# Side-chain changes in a minibinder against a bacterial ester cyclase

The target is a bacterial ester cyclase.

Target sequence: MRTFHALTLQPNFRNAGKICFHPIAALGTQGDDMKSAREVVLAWIDALNNRDAEAIAVLCHEDVVNLQMPIGDPSIGRPAMLEHFPRLFNAFPDCRVRSLQLLEDNEWAILEWELTGTWQGMFFGHQPNGHSIKVRGCEIFQVANGMIKSQRGYWDKATWFGQLGIPLE

Starting minibinder sequence: MILTLEIVDKDGKLLVESDADITVRPLPGGRAYLKATTEDSTYLIFIDQVSPTLLKVEVLRKKKDPTSKWEDAIFKGFVELEEV

Predicted complex (target, then binder):
Amino acid sequence: MRTFHALTLQPNFRNAGKICFHPIAALGTQGDDMKSAREVVLAWIDALNNRDAEAIAVLCHEDVVNLQMPIGDPSIGRPAMLEHFPRLFNAFPDCRVRSLQLLEDNEWAILEWELTGTWQGMFFGHQPNGHSIKVRGCEIFQVANGMIKSQRGYWDKATWFGQLGIPLE
Amino acid sequence: MILTLEIVDKDGKLLVESDADITVRPLPGGRAYLKATTEDSTYLIFIDQVSPTLLKVEVLRKKKDPTSKWEDAIFKGFVELEEV
């Protein structure tokens, strides 16, 4: 059983409401409004194409694990997602992800994607040169309770970094 | 809209009390988040209603100064709704 804190939202008027917290055990979610893995990935694509890192974070479980295989070290939790996606958007402010294939099996979705963009901001410590990218990859999502619990990206670092003129190290 | 944001820790200590410009975005599966912007910070409040009376809540803060990053959650836990 966990002890919880009060979260209170009050208007700037004398009629205030309060949410009171009690220690309770964790419970499951109801499924009527639950989105399928496919639907969550489609929302993720839309959020990315609007360069909306907050929208991406709200699609994620609080303990989301994002592992991009060419990078190696996982990003864990919503704070990490809120830091990582703006770096991509700053580097490629016109980036677009296109779905080539989207496959679904229960809580799993596999997205074959194509990413395009123009290099206009700092990326992995390198100054931009205005080159364009067109890179394909595969993203494996695990969607639990309508939220992204894990995300693994498989993409060709040699293609992406080669198009930019960046060393592979 | 402008509301007073209050966040209280497990010991009843007031962590945040500030007027905030609050927006709400509904999410699939009975979830929502609130974005609360105060004079010195941005807060993201992720709410997942896990039953009619139970919320799972995470609160993140980023201070507005240029060197700040998104902090680890200042609140993370379950909240039971009460009628007053």
């Amino acid at each position: 059983m966990r002890t919880f804190h009060a979260l209170t939202l009050q208007p700037n008027f004398r009629n205030a409401g309060k949410i009171c917290f009690h220690p309770i055990a964790a419970l499951g979610t109801q499924g009527d409004d639950m989105k399928s893995a496919r639907e969550v990935v489609l929302a993720w694509i839309d959020a990315l194409n609007n360069r909306d890192a907050e929208a991406i974070a709200v699609l994620c479980h609080e303990d989301v694990v994002n592992l991009q295989m060419p990078i190696g070290d996982p990003s864990i939790g919503r704070p990490a997602m809120l830091e990582h996606f703006p770096r991509l958007f700053n580097a490629f402010p016109d980036c677009r992800v296109r779905s080539l294939q989207l496959l679904e099996d229960n809580e799993w979705a596999i997205l074959e994607w194509e990413l395009t963009g123009t290099w206009q901001g700092m990326f992995f410590g390198h100054q931009p040169n205005g080159h364009s990218i067109k890179v394909r990859g595969c993203e494996i999502f695990q969607v639990a309770n309508g939220m992204i619990k894990s995300q693994r990206g498989y993409w060709d670092k040699a293609t992406w970094f080669g198009q930019l003129g960046i060393p592979l190290e | 809209m402008i509301l007073t944001l209050e966040i209280v820790d497990k010991d009843g200590k007031l962590l945040v009390e500030s007027d905030a410009d609050i927006t709400v975005r509904p999410l699939p599966g009975g979830r929502a988040y609130l974005k609360a912007t105060t004079e010195d910070s941005t807060y993201l409040i992720f709410i997942d209603q896990v039953s009619p009376t139970l919320l799972k809540v995470e609160v993140l803060r980023k201070k507005k100064d240029p060197t700040s990053k998104w902090e680890d959650a200042i609140f993370k836990g379950f909240v039971e709704l009460e009628e007053v």

All structures and outcomes described here are computed predictions, and none has been tested in the laboratory.

## Strands 5 and 6 and the adjoining loops

Trial 1 introduces L60F/F78S, which is predicted to diminish binding relative to the starting design. On binder strand 5, Phe60 rests against target Arg78 and Pro79, as leucine does. On strand 6, Phe78 covers target Ile24 and Ala26, whereas Ser78 keeps only Ile24, adding a hydrogen bond between their backbones. The salt bridges to target Glu62 and Asp63 also disappear. Lost nonpolar surface and charge pairing may both contribute, but the two changes cannot be judged separately. Neither is kept.

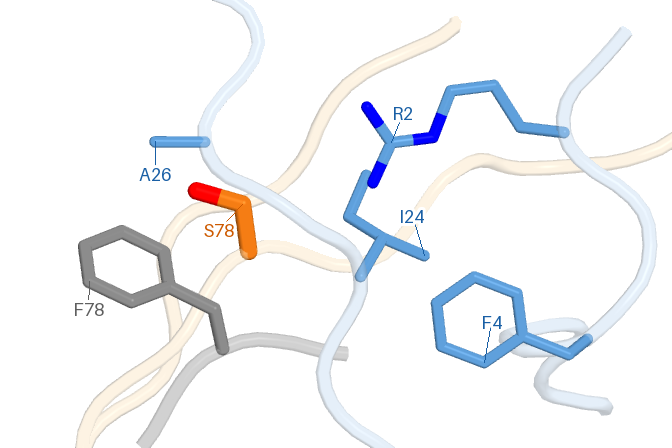
F78S beside target Arg2, Phe4, Ile24 and Ala26, with the old side chain in gray, the new one in orange and target residues in blue. Each close-up shows one of several predicted models, with close polar atoms joined by dashes; only those that persist from model to model count as bonds in the text.

In trial 2, K56R/F75Y gives a better predicted binder and becomes the best design so far. Binder Arg56, on strand 5, preserves the lysine's salt bridge to target Glu62 and also lies against that residue, as its broad guanidinium group is well suited to do. On strand 6, Phe75 contacts target Phe21, while Tyr75 has no consistent partner. The closer fit to Glu62 is a plausible source of the gain, although the pose shifts and neither change is tested alone.

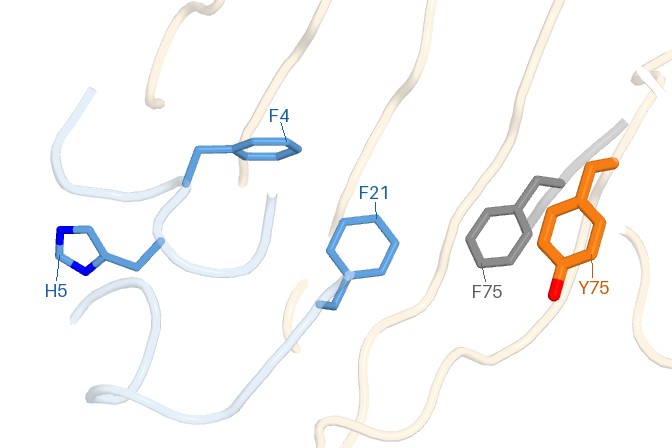
F75Y, shown with target Phe4, His5 and Phe21.

Trial 3 adds A73K to this design and is predicted to diminish binding. Neither alanine nor lysine at this binder loop position holds a lasting contact with the target. The binder shifts, gaining salt bridges from its Asp48 to target Arg78 and from its Lys76 to target Glu62. These contacts do not explain the loss, and Ala73 stays.

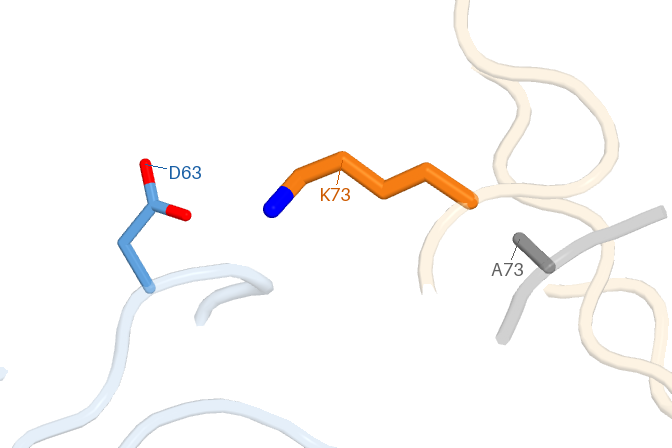
A73K, shown with target Asp63.

E82D, in trial 4, leaves predicted binding about the same and is not adopted. Binder Glu82, in a loop, only grazes target Phe21 and His22, and the shorter aspartate makes no regular contact. The pose shifts, again pairing binder Asp48 with target Arg78. Shortening a peripheral side chain while keeping its charge appears to matter little.

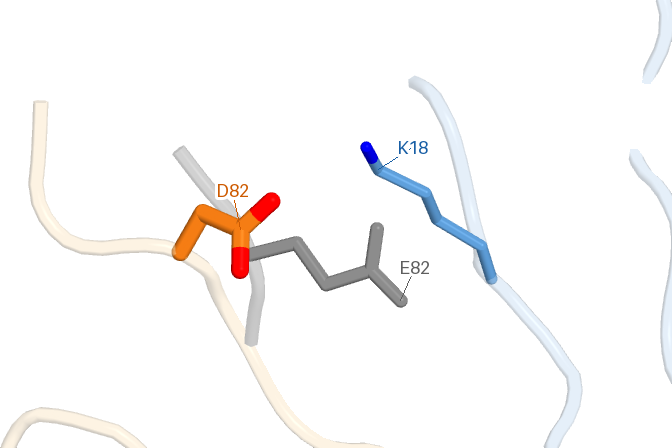
E82D with target Lys18, the previous binder superimposed on the new pose.

Trial 5, K76N, yields a poorer predicted binder. Lys76, on binder strand 6, lies along target Glu62 and forms a salt bridge with Asp63. Asparagine is shorter and neutral, and retains only a faint contact with Glu62. Binder Arg25 pairs with target Glu54 in the shifted pose, apparently without compensating. This acidic target loop seems to prefer a long, positive side chain, and Lys76 is retained.

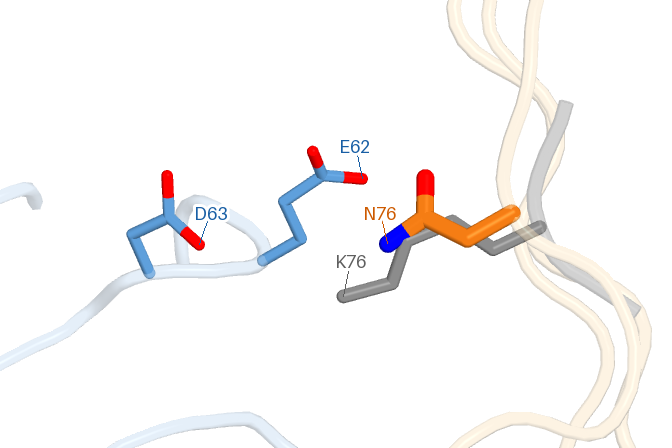
K76N beside target Glu62 and Asp63.

## The central sheet and its flanking loops

In trial 6, F46Y/W70Y is predicted to diminish binding sharply. Phe46, on binder strand 4, sits against target Ala57, Val58 and Arg78. The binder's loop residue Trp70 covers target Pro79, Leu82 and Glu83, with a hydrogen bond from its backbone to Glu83. The variant adopts a different pose, in which Tyr46 meets target Val58 and Met147 and Tyr70 keeps only Leu82. An added hydroxyl at position 46 may fit poorly, or the smaller ring at position 70 may cover too little of the helix. Either could be responsible, and both changes are discarded.

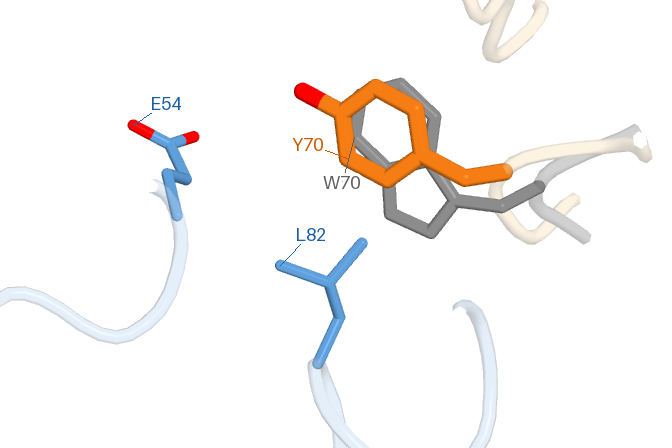
W70Y with target Glu54 and Leu82, the previous binder overlaid on the new pose.

Trial 7 tests P28L, and the result is a poorer predicted binder. Pro28, in a binder loop, touches target Asp33 and Lys35, while leucine reaches only Lys35. As the pose shifts, binder Arg31 trades a hydrogen bond to the backbone of target Val58 for one to Gly146. Proline restricts backbone motion and may help hold this loop in a useful shape. It remains in place.

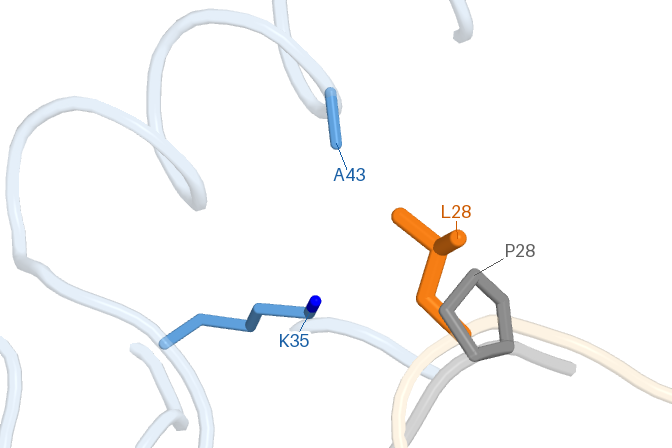
P28L with target Lys35 and Ala43, the previous binder superimposed on the new pose.

With Q49E in trial 8, predicted binding is essentially unchanged. Gln49, on binder strand 4, brushes target Leu27 and Gly28, and glutamate brushes only Leu27 after a shift in pose. The two side chains are similar in shape, and such light contact probably leaves the new charge exposed to water. The design keeps Gln49.

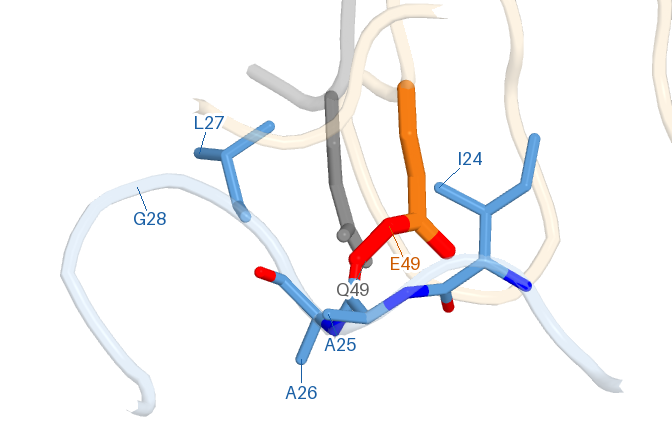
Q49E beside the target segment from Ile24 to Gly28.

Trial 9 combines Y33E/I47M and is predicted to diminish binding. Tyr33, on binder strand 3, hydrogen-bonds to target Glu54 and leans on Val58. Glu33 still reaches Val58 but places a negative charge close to Glu54. On strand 4, Met47 contacts target Phe21 just as isoleucine does. Binder Arg31 also loses its hydrogen bond to the Val58 backbone. Repulsion between the glutamates is the likeliest explanation, though a cost from methionine cannot be excluded. Neither change carries forward.

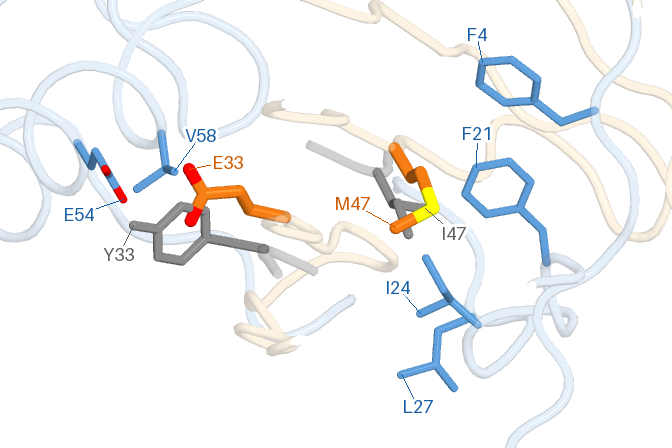
Y33E/I47M, shown with target Phe4, Phe21, Ile24, Leu27, Glu54 and Val58.

Trial 10 makes the single change Y33F, which is predicted to boost binding and joins K56R/F75Y in the best design so far. Phenylalanine keeps the contact with target Val58 and gives up the hydrogen bond to Glu54. The shifted pose brings binder Asp48 into a salt bridge with target Arg78, but also puts binder Arg31 near that like charge. The same bridge forms without benefit in trials 3 and 4, so it is a doubtful explanation. Together with trial 9, the result suggests that position 33 is best used for nonpolar contact, perhaps because the hydroxyl's bond does not repay the cost of shedding water.

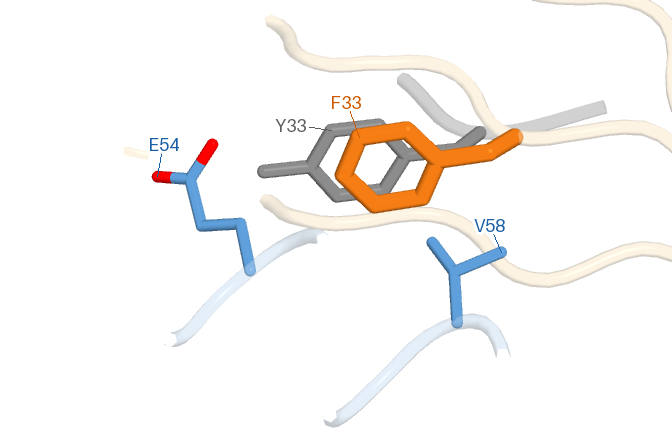
Y33F beside target Glu54 and Val58.

K35E/K69R, in trial 11, produces a far poorer predicted binder. Binder Lys35, on strand 3, lies against target Glu54 and forms a salt bridge with it, whereas Glu35 has no stable contact. In the binder loop, Arg69 adds a salt bridge to target Glu83 while remaining, like lysine, close to the positive Arg87. The pose shifts, and binder Arg56 loses its bridge to target Glu62 as binder Arg25 gains one to Asp52. Reversing the charge opposite Glu54 probably does most of the harm, although it is not tested alone. Both lysines stay.

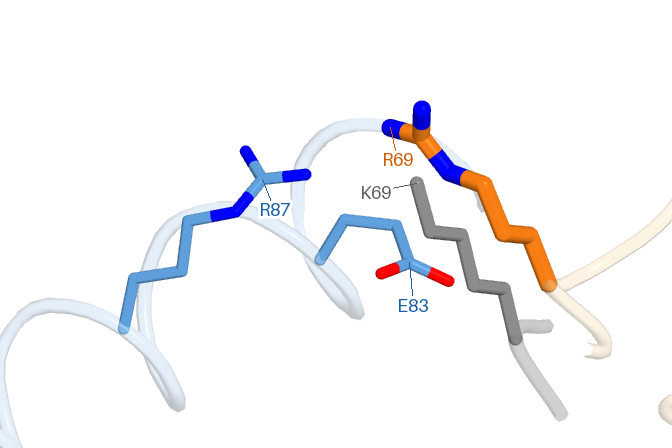
K69R beside target Glu83 and Arg87.

## Strand 1 and the peripheral loops

Trial 12, L5M, has no appreciable effect on predicted binding. Leu5, on binder strand 1, makes no persistent target contact, and methionine only skims target Phe13. Binder Phe33 also comes to rest on target Glu54 as the pose moves. This exchange of similarly sized nonpolar residues seems tolerated, but it is not carried forward.

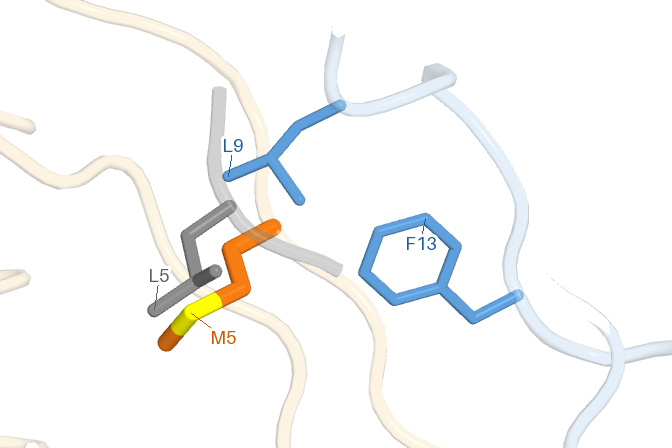
L5M, shown with target Leu9 and Phe13.

In trial 13, E83R is neither a better nor a poorer predicted binder than the best design so far. The pose shifts, but this binder loop position has no regular target partner with either residue. A charge reversal presumably matters little when the side chain is not engaged. The binder keeps Glu83.

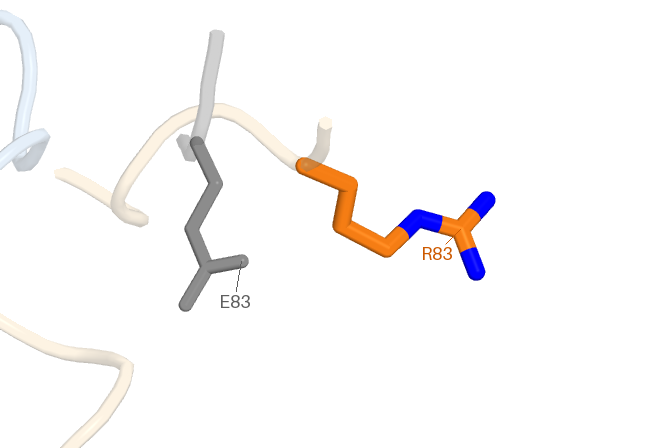
E83R with the previous binder overlaid on the new pose and no target residue near enough to draw.

Trial 14 introduces L3A, which is predicted to boost binding and is incorporated into the best design so far. Leu3, on binder strand 1, contacts target Pro11 in the starting design, but by this stage only grazes Phe4 and His5. Ala3 has no consistent target contact. Removing bulk may let the binder settle differently, and the pose does shift, but the contacts offer no direct explanation.

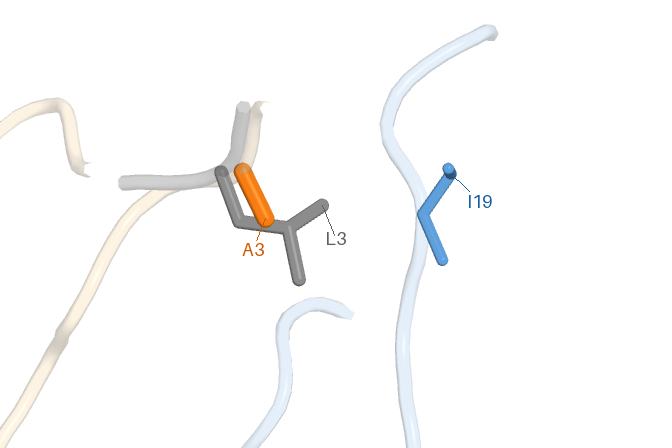
L3A with target Ile19, the previous binder superimposed on the new pose.

Predicted binding holds about level with E6L/G30N in trial 15. On binder strand 1, Glu6 forms a salt bridge with target Arg14, which Leu6 replaces with packing against Arg14 and Cys20. At binder loop position 30, a glancing contact moves from target Leu27 and Gly28 to Gln30 and Gly31. The shifted pose also sets binder Pro28 against target Lys35, and binder Val57 against target Ile19. New packing may offset the lost charge pair, but the separate effects are unknown, and neither change is kept.

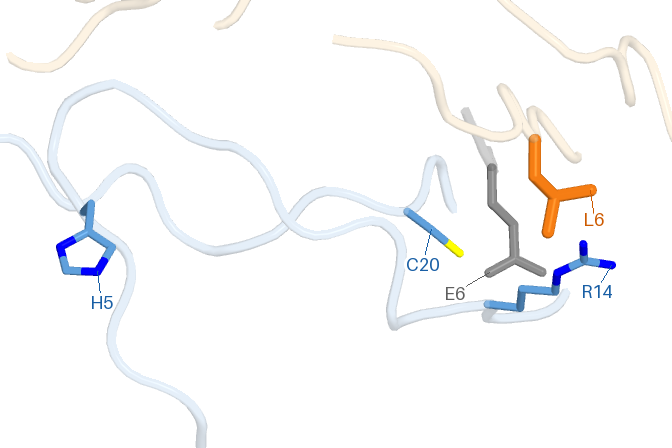
E6L beside target His5, Arg14 and Cys20.

Trial 16, P28F, is predicted to diminish binding. In the best design so far, binder Pro28 has no lasting target contact. Phenylalanine reaches target Lys35, and the altered pose brings binder Leu34 against target Phe21. Because both leucine and phenylalanine fare worse while touching the target, the value of proline may lie in shaping the loop. Pro28 is retained.

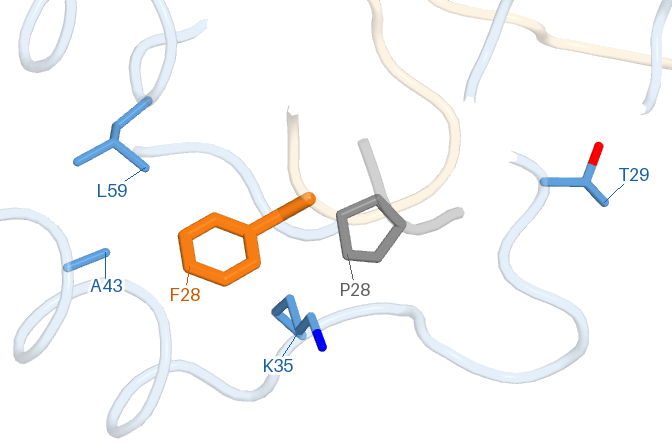
P28F, shown with target Thr29, Lys35, Ala43 and Leu59.

## The interface as a whole

The best design overall comes from trial 14 and carries L3A/Y33F/K56R/F75Y. It is a far better predicted binder than the starting design, and its interface is modelled with confidence.

Final minibinder sequence: MIATLEIVDKDGKLLVESDADITVRPLPGGRAFLKATTEDSTYLIFIDQVSPTLLRVEVLRKKKDPTSKWEDAIYKGFVELEEV

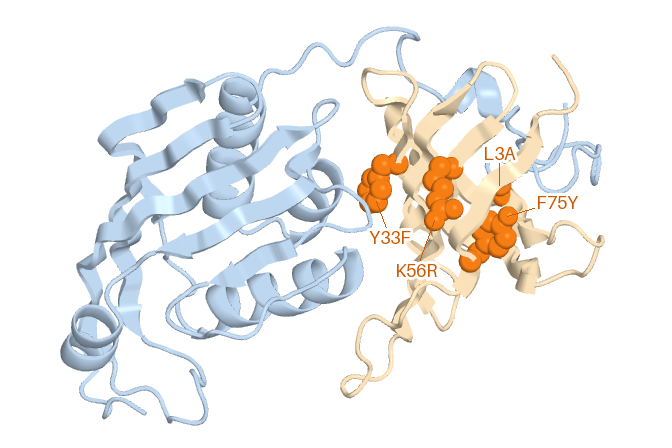
The final complex, with the target in pale blue, the binder in pale orange and side chains that differ from the start as orange spheres.

The predictions favor a nonpolar binder face against the target helices bearing Ala57, Val58, Pro79 and Leu82. Binder Phe33, Phe46 and Trp70 supply its aromatic rings, supported by Leu27, Leu44 and Leu60. Phenylalanine is preferred to tyrosine at position 33, while the evidence for Phe46 and Trp70 comes from changing them together. Alongside this face, binder Leu27 and Arg31 form backbone hydrogen bonds with target Gly28.

Around these contacts, the predictions favor long, positive side chains opposite the target's acids: binder Lys35 at Glu54, Arg56 at Glu62 and Lys76 at Asp63. Conversely, binder Glu58 pairs with target Arg78, and binder Glu6 and Glu17 with target Arg14, although the Glu6 bridge appears replaceable. At the periphery, a small residue is favored at position 3 and proline at position 28, whereas the changes tried at 5, 49, 82 and 83 make little difference.

The designs predicted to bind less well suggest avoiding negative charge opposite target Glu54, a short neutral residue at binder position 76, tyrosines at both 46 and 70, and bulky replacements for Pro28.